# Side-chain swaps in a minibinder against a GAF domain-containing protein

The site on this GAF domain-containing protein from Streptosporangiaceae posed a mixed chemical problem. Its helices presented leucine, isoleucine and valine side chains among charged and polar groups, so a binder had to cover a nonpolar surface without stranding the charges around it.

Target sequence: MASDAPSVLENILTGMADLAGVDGAALMLLDGQDRLRAIGATDDDGVLLESAQESVGDGPAIESAASGGLVAIPDLHAARPVGFPNVAVHAPPVRAVLSVPLIEDRELIGVLDFYARDGRVWDRTEAEAGARLGELMVIVLQVLAEIRTDRAPSGQL

Starting binder, 67 residues: MSEFEEFLREKASELIEELAEALRSAYEEIGPEDDGGRRAGLRELERRFYEKAEKYLDEILKLAAAR

The two are predicted to dock like this:
């Protein structure tokens, strides 16, 4: 967002969103205090979605991290318990969300969110594709950590 | 559906190429004097990625085609 060129992570998130057939993807990672922190997204709506969940401390990614399972929300703007209107108000275009827990060696390390700007009932095929992309994201994150992704993708322009 | 399948294959290829470029950059940054376990570790991660990416992306494409 602040840089001119998309980072490697942003390009990878875009590719995964395209493969999942959704409007965007976004990533949260656990910090040293087991809090989910917004890391990156394919567009501004994904940034707002993840920032809102981080700030509110609630949302489909937070629930996915707590359960260790997929969380599928047909419409984020719906009333509780179906949706998360307190989160949705900060990312108005975001409707459907599929939150995929990222697990490395039986340890939760983050959550990958897929989102759409229309309401969607997430079927088993879509959930399975999301889960497979989550497993690939774990390996991507391991690679990026070896090349110190927090420094390399941001560029030194 | 040939057109949709071709689109997904193109996106899968782009994803793989993005990571391959990042790996190439990492190998260049390590340099010849930093041999330790870093090159072996990156090579193992590269192997794991291509092994799973080929399998999972093929599965995703088959799921999309069955839709």
């Amino acid at each position: 967002m602040a840089s001119d060129a998309p980072s490697v992570l942003e390009n990878i998130l875009t590719g995964m969103a395209d493969l999942a057939g959704v409007d965007g993807a976004a990533l949260m990672l656990l910090d040293g205090q087991d809090r989910l922190r917004a890391i990156g997204a394919t567009d501004d709506d994904g940034v707002l979605l993840e920032s809102a969940q981080e700030s509110v401390g609630d949302g489909p990614a937070i629930e996915s991290a707590a359960s260790g399972g997929l969380v599928a929300i047909p419409d984020l703007h719906a009333a509780r318990p179906v949706g998360f209107p307190n989160v949705a108000v900060h990312a108005p275009p975001v409707r459907a969300v599929l939150s995929v827990p990222l697990i490395e060696d039986r340890e939760l390390i983050g959550v990958l969110d897929f989102y759409a700007r229309d309401g969607r009932v997430w079927d088993r095929t879509e959930a399975e594709a999301g889960a497979r992309l989550g497993e690939l994201m774990v390996i991507v994150l391991q690679v990026l950590a070896e090349i110190r992704t927090d420094r390399a993708p941001s560029g030194q322009l | 559906m040939s057109e949709f399948e071709e689109f997904l294959r193109e996106k899968a290829s782009e994803l793989i190429e993005e990571l391959a470029e990042a790996l190439r950059s990492a190998y260049e940054e390590i340099g010849p004097e930093d041999d330790g376990g870093r090159r072996a570790g990156l090579r193992e991660l590269e192997r794991r990625f291509y092994e799973k990416a080929e399998k999972y992306l093929d599965e995703i494409l088959k799921l999309a085609a069955a839709r």

All structures and outcomes described here were computed, and none was tested experimentally.

The binder laid two helices across the site. Helix 1 ran from target Asp18 and Leu19 toward Ile147, and helix 2 ran back from target Glu146 toward Thr125. Every swap was made in the binder, and each trial was built on and compared with the best design so far.

## Trial 1: L23I, F49A and A64L

Binder Leu23, in helix 1, rested on target Val143. In helix 2, Phe49 lay against target Ile139 and Ala64 had no lasting contact. With all three swapped, the design was predicted to bind far better.

Ile23 kept Val143, Ala49 only grazed Ile139 and Val143, and Leu64 reached target Ala129. Binder Leu15 gained target Gly15 and Leu136, while binder Leu19 lost its packing on Val140 and Val143. Removing a bulky ring and adding a leucine may have reseated the helices, although no swap was isolated. All three were carried forward.

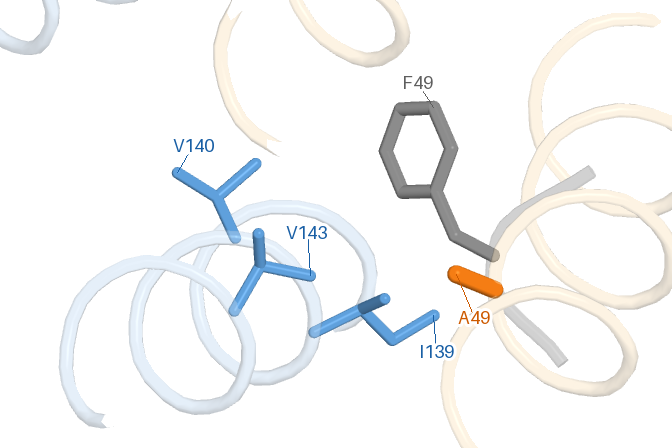
F49A beside target Ile139, Val140 and Val143, with the old side chain in gray, the new one in orange and target residues in blue. Only one of the repeated predictions is pictured each time, with dashes for its possible hydrogen bonds; the description keeps to bonds found in a majority of the models.

## Trial 2: E18A and I30V

Both swaps lay in helix 1, where Glu18 touched target Asn11 and Ile30 brushed target Glu146. The modelled interaction got stronger.

Ala18 contacted both Asn11 and Ile12 of the target, while Val30 stayed marginal. Taking a carboxylate away from nonpolar Ile12 plausibly helped, but the two swaps shared the result. Both were kept, even though binder Glu14 now sat near the like charge of target Asp18.

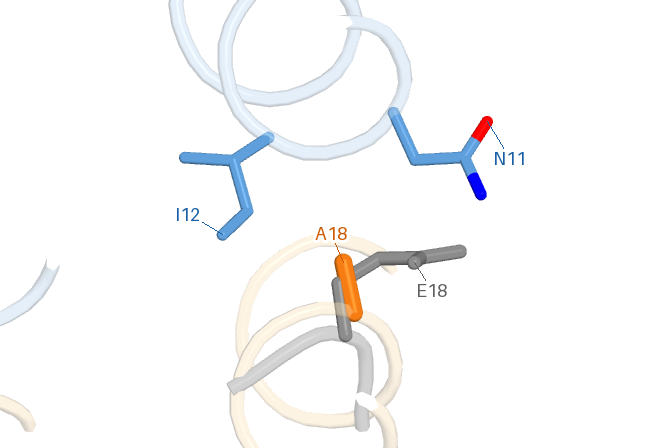
E18A beside target Asn11 and Ile12.

## Trial 3: R48M, E59L and R67E

In helix 2, Arg48 hydrogen-bonded to target Gln142 and Glu59 formed a salt bridge with target Arg132. The terminal Arg67 paired with target Asp123 and Glu126. This variant was predicted to bind more weakly.

Met48 scarcely reached Gln142, Leu59 lay against Arg132 without balancing its charge, and Glu67 left the target. The lost salt bridges were a likely cause, particularly as an acid now occupied a position that had faced two acids. The swaps were dropped.

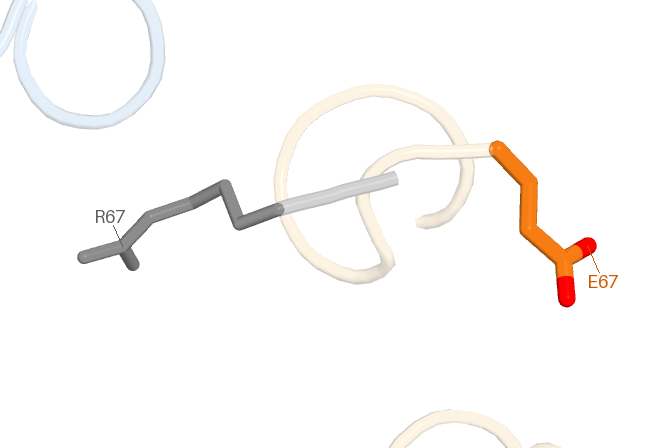
R67E, with the old binder laid onto the new pose and no target residue near enough to be drawn.

## Trial 4: I60V

Ile60, in helix 2, sat among target Leu19, Ala129, Arg132 and Leu133. Shortening it to valine was expected to enhance affinity.

Val60 retained the same partners. Binder Leu63 gained target Thr125 and Ala129, and binder Leu8 gained target Leu19. The pocket appeared to be tight, so that one carbon fewer let neighboring side chains settle onto the target. Val60 was retained.

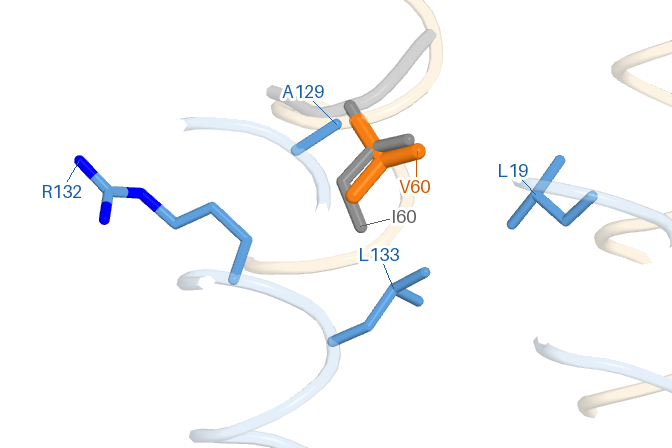
I60V among target Leu19, Ala129, Arg132 and Leu133.

## Trial 5: L15A, L19R, R48F and A49V

In helix 1, Leu15 covered target Ile12, Gly15, Met16 and Leu136, and binder Leu19 lightly touched Ile12, Val140 and Val143. In helix 2, Arg48 bonded to target Gln142 and Ala49 skimmed Ile139 and Val143. The variant came out far behind in the prediction.

No reliable bound structure emerged, so new contacts could not be read. Truncating Leu15 probably emptied a nonpolar patch, and Arg19 would have brought charge into similar surroundings. None of the swaps was kept.

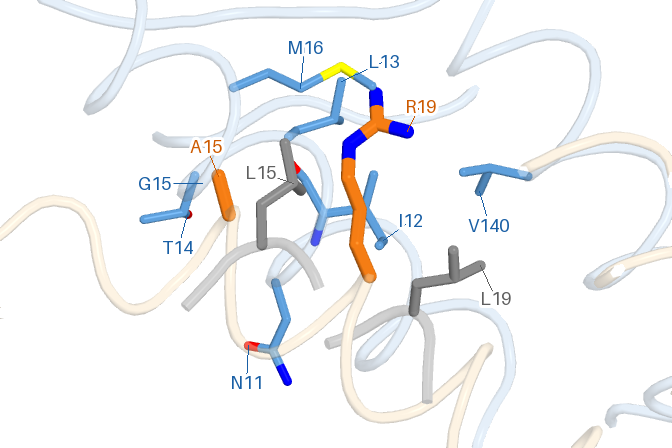
L15A and L19R, laid onto the earlier design's pose, near target Asn11, Ile12, Gly15, Met16 and Val140.

## Trial 6: A18Q

Binder Ala18 lay against target Asn11 and Ile12. With glutamine there, predicted binding was essentially unchanged.

Gln18 kept both contacts and added a hydrogen bond to Asn11, and binder Glu14 was no longer close to target Asp18. An exposed hydrogen bond may merely have replaced bonds to water, yielding little net gain. The position stayed alanine.

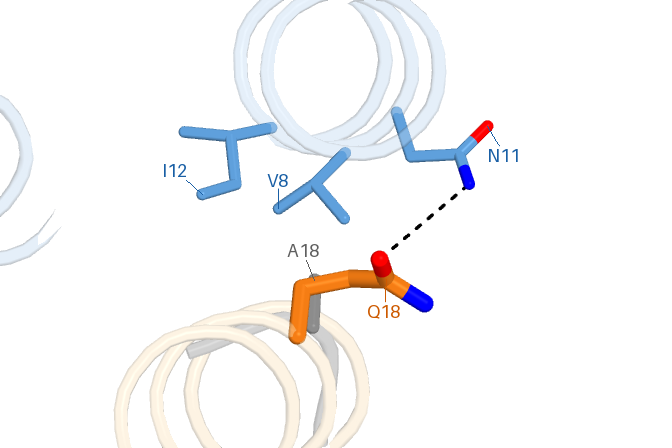
A18Q beside target Val8, Asn11 and Ile12.

## Trial 7: E28R

Glu28, late in helix 1, had no persistent partner on the target. The design was predicted to bind about as well after its charge was reversed.

Arg28 found no partner either, suggesting that this position mostly faced solvent. The swap was not adopted.

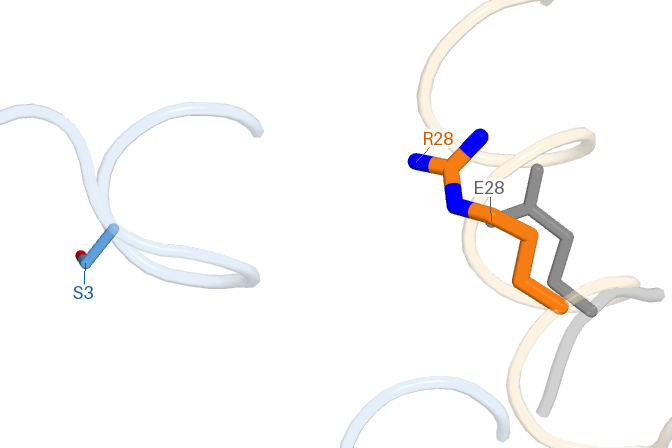
E28R, with target Ser3 drawn.

## Trial 8: A18L, R48E, E59Y and L64I

Binder Ala18 touched target Asn11 and Ile12, Arg48 bonded to Gln142, Glu59 paired with Arg132, and Leu64 rested on Ala129. Together, the swaps were expected to reduce affinity sharply.

Leu18 kept the same partners, but Glu48 had none. Tyr59 hydrogen-bonded to target Glu128 and lay along Arg132 without a salt bridge. Ile64 lost Ala129 and only brushed target Leu19 and Thr125. A missing charge pair and looser packing at the end of helix 2 could both have contributed. The set was discarded.

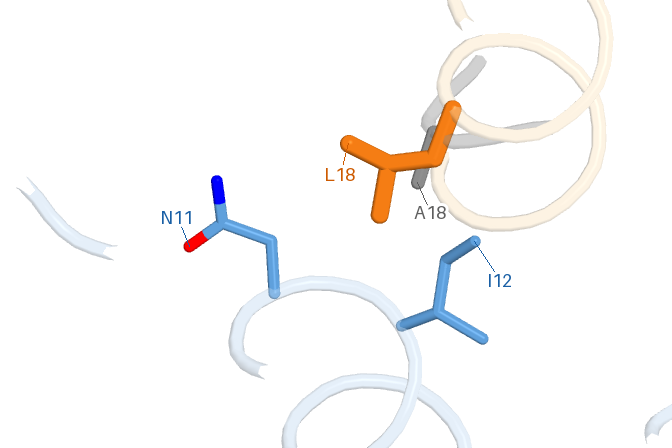
A18L beside target Asn11 and Ile12.

## Trial 9: A18W and L45W

Tryptophan replaced binder Ala18, next to target Asn11 and Ile12, and Leu45, which lay in helix 2 against target Gln142 and Val143. The modelled interaction became much weaker.

Trp18 found no additional partners and Trp45 held only Val143. Binder Tyr56 shifted from target Leu136 to Ile139, hinting that one or both large rings had displaced helix 2. Neither swap was kept.

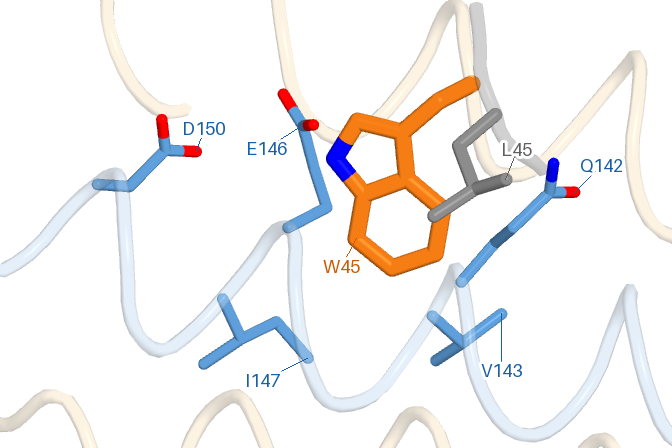
L45W near target Gln142, Val143, Glu146 and Ile147.

## Trial 10: K11V, A26W and R48Y

In helix 1, Lys11 lay across target Asp18 and Leu19, and Ala26 sat at the fringe of target Val143, Glu146 and Ile147. Arg48 still bonded to target Gln142. This combination was predicted to bind far worse.

The binder could not be placed with confidence. Tryptophan may have been too large for the gap at position 26, and valine lacked the reach and charge of Lys11, but these remained conjectures. All three swaps were dropped.

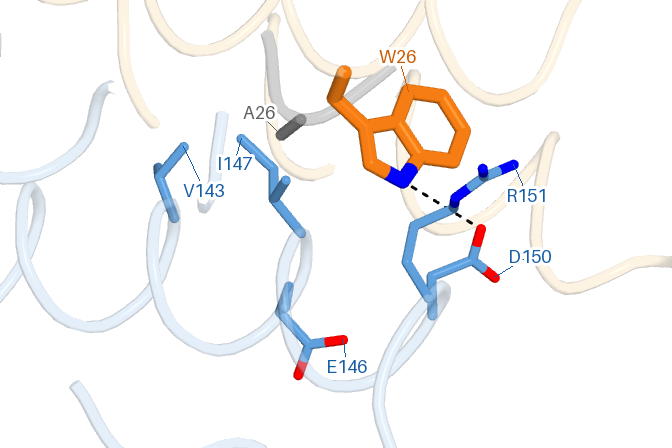
A26W near target Val143, Glu146, Ile147 and Arg151.

## Trial 11: A22G, E28L, L42I and L45K

Binder Ala22 grazed target Val8, Val143, Leu144 and Ile147, while Glu28 was free. In helix 2, Leu42 brushed target Glu146 and Leu45 rested on Gln142 and Val143. Predicted binding was much weaker.

Again, the bound arrangement was uncertain. Glycine tends to destabilize helices, and Lys45 would have put a charge against nonpolar Val143, so either could have been responsible. The best design so far stood.

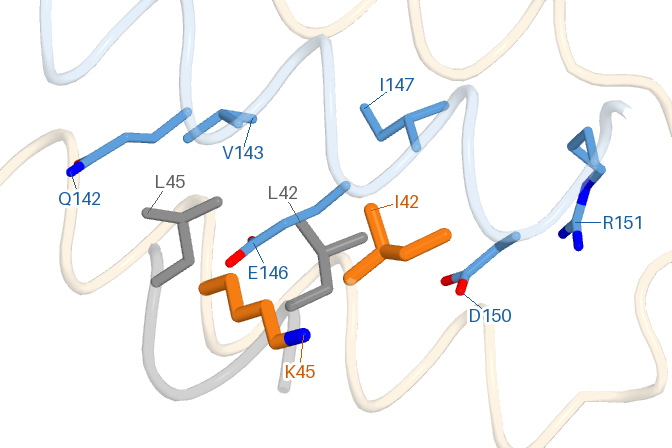
L45K and L42I near target Gln142, Val143, Glu146 and Ile147.

## Trial 12: S25V, V30A, R38N and L45I

Binder Ser25 touched target Ile147 and Val30 skimmed Glu146. Arg38, in helix 2, held Glu146 by a salt bridge and a backbone hydrogen bond, and Leu45 met Gln142 and Val143. The prediction put this variant well behind.

Val25 contacted target Val8 instead, Ile45 met Val143 and Glu146, and Ala30 and Asn38 made no lasting contact. Losing the arginine's hold on Glu146 was one plausible cost, perhaps compounded by placing two beta-branched residues in helices. Nothing was carried forward.

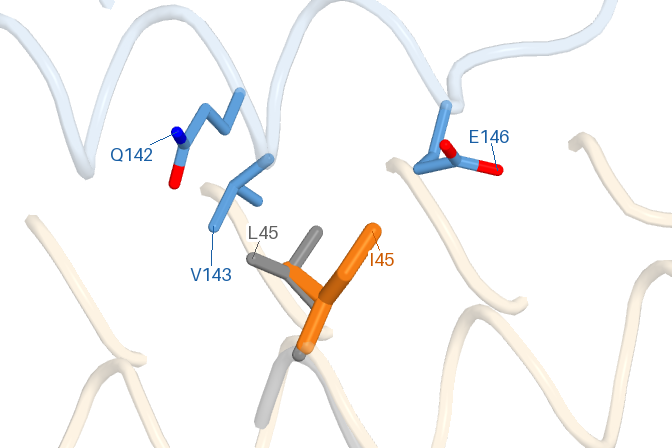
L45I beside target Gln142, Val143 and Glu146.

## Trial 13: L8Q, A18K, V60L and R67N

Binder Leu8 rested on target Leu19, and Ala18 on Asn11 and Ile12. Val60 filled the pocket between target Leu19, Ala129, Arg132 and Leu133, and Arg67 paired with Glu126. A large drop in affinity was predicted.

No dependable pose was obtained. Gln8 made a nonpolar contact polar, Asn67 removed a charge pair, and Leu60 may have crowded a pocket that had favored valine over isoleucine. Their effects could not be separated, and the swaps were set aside.

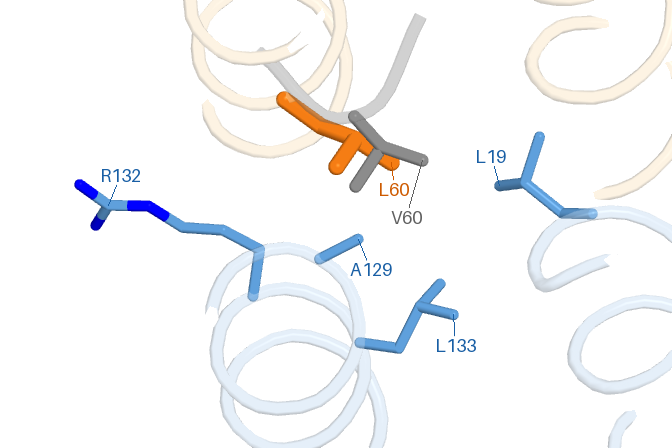
V60L among target Leu19, Ala129, Arg132 and Leu133.

## Trial 14: G31Y, G41Q, R48K and Y56L

Gly31, in the binder's loop, and Gly41, in helix 2, had no steady partners. Arg48 bonded to target Gln142, while Tyr56 hydrogen-bonded to Glu135 and touched Leu136. The new design was predicted to bind more tightly.

Leu56 lay against target Arg132, Glu135 and Leu136. Tyr31 and Gln41 made only glancing contacts, and Lys48 made none. Binder Leu19, Ala22 and Val30 gained target Val140, Val8 and Arg148, respectively. Closer packing, or a helix stiffened by replacing Gly41, may have outweighed the lost hydrogen bonds. All four swaps were carried forward.

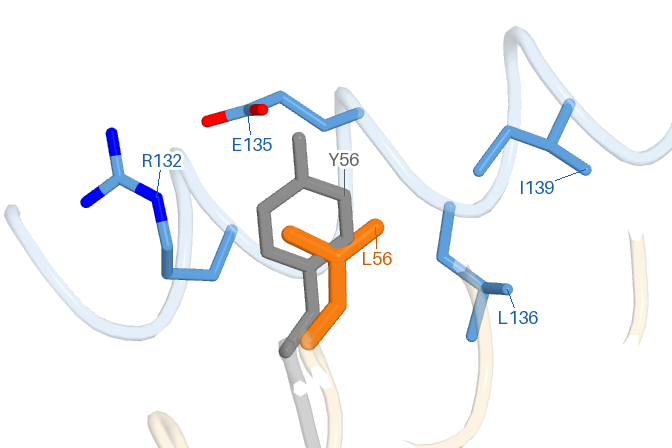
Y56L beside target Arg132, Glu135, Leu136 and Ile139.

## Trial 15: R38Q, L45F, V60L and L64Y

In the best design so far, Arg38 had no steady contact and Leu45 lay on target Val143 and Glu146. Val60 touched target Leu19, Arg132 and Leu133, and Leu64 touched Ala129. The variant came out behind in the prediction.

Gln38 remained free and Phe45 added target Ile147. Leu60 traded Arg132 for Ala129, while Tyr64 touched Thr125 and hydrogen-bonded to the backbone of target Leu19. Binder Leu8 and Arg67 lost packing, suggesting that the extra bulk disturbed the fit. The swaps were not kept.

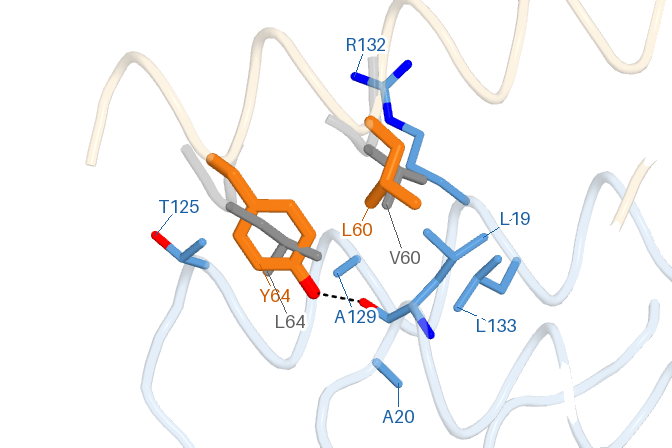
V60L and L64Y near target Leu19, Thr125, Ala129, Arg132 and Leu133.

## Trial 16: L19A

Binder Leu19 rested on target Val140. Trimming it left the modelled interaction about as strong as before.

Ala19 only grazed target Ile12 and Val140, while binder Tyr27 gained Ile147. The leucine's contact was apparently minor or was compensated for elsewhere. Leucine stayed in place.

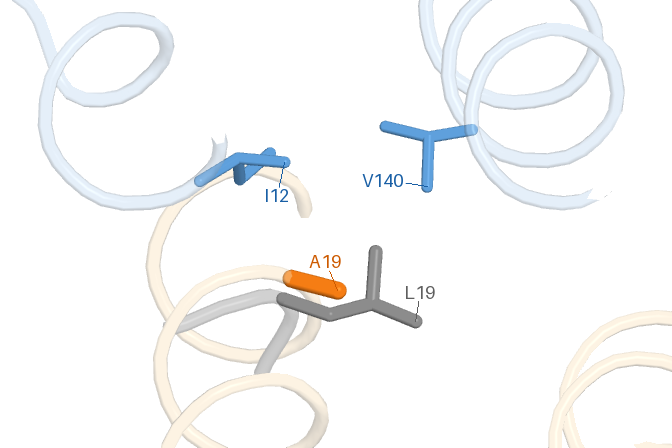
L19A near target Ile12 and Val140.

## Trial 17: L61V

Leu61, in helix 2, made only faint contact with target Leu19. The valine variant was predicted to bind better.

Val61 was equally marginal, so its own contacts did not explain the gain. Binder Tyr27 met target Ile147 and Arg38 regained the backbone of Glu146, while Lys11 lost Asp18 and Leu63 lost Ala129. A small adjustment between the binder's helices might have been responsible. The swap was retained.

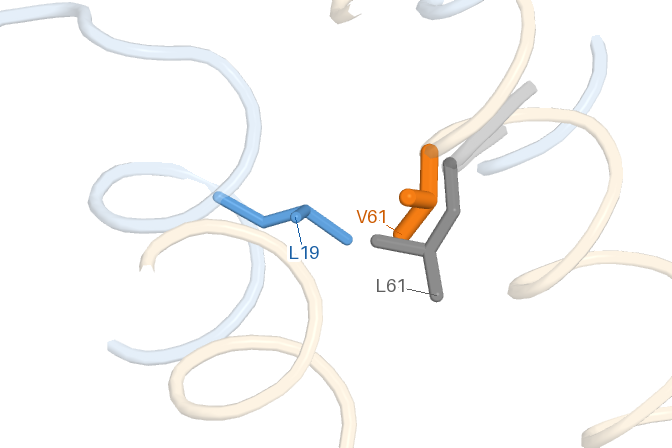
L61V near target Leu19.

## Trial 18: A12L and L42Q

Ala12, in helix 1, brushed target Leu19, and Leu42 lay against target Glu146 and Ile147. The pair of swaps was expected to reduce affinity.

Leu12 remained peripheral, whereas Gln42 left the target and binder Arg38 lost its backbone hydrogen bond. Removing nonpolar cover from Ile147 seemed the likelier cause, although it was not tested alone. Both swaps were dropped.

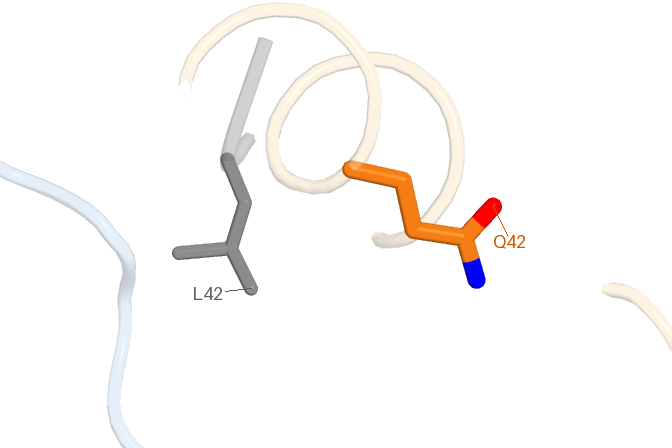
L42Q, with the old binder laid onto the new pose and no target residue within drawing range.

## The resulting design

The design from trial 17 was the best overall. It had a confidently modelled interface and was predicted to bind far better than the start. It carried E18A, L23I, I30V, G31Y, G41Q, R48K, F49A, Y56L, I60V, L61V and A64L.

Final sequence: MSEFEEFLREKASELIEALAEAIRSAYEEVYPEDDGGRRAQLRELERKAYEKAEKLLDEVVKLLAAR

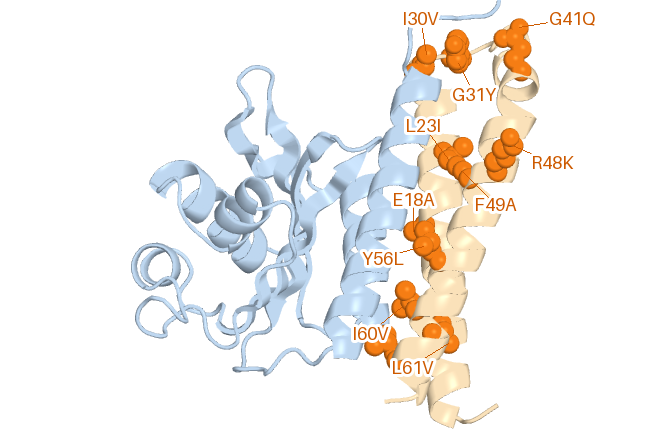
The final complex, with the target in pale blue, the binder in pale orange and side chains that differ from the start as orange spheres.

## What the predictions favored at this site

The predictions favored compact aliphatic side chains across the center of the interface. Binder Leu15 covered target Ile12, Met16 and Leu136, with Leu56 and Leu57 also meeting Leu136. At one end, Leu8, Val60 and Leu64 covered target Leu19, Leu133 and Ala129. At the other, Ile23, Ala26, Tyr27 and Leu42 gathered around target Ile147, with Leu45 nearby. The clearest single-swap evidence was for valine over isoleucine at position 60 and over leucine at 61.

At the rim, the best model paired opposite charges: binder Glu59 with target Arg132, Arg67 with Asp123 and Glu126, Arg38 with Glu146, and Glu29 with Arg148. Exposed hydrogen bonds seemed less important, since adding one at position 18 changed little and those at 48 and 56 were lost in an improved design. Position 18 accepted alanine or glutamine, 19 leucine or alanine, and 28 either charge.

The predictions argued against large rings at positions 18, 26 and 45, leucine at 60, a truncated Leu15, polar or charged replacements for the packing leucines, and removal of the charges at 59 and 67. Because those changes were all tried in combination, each remained a caution rather than an isolated effect.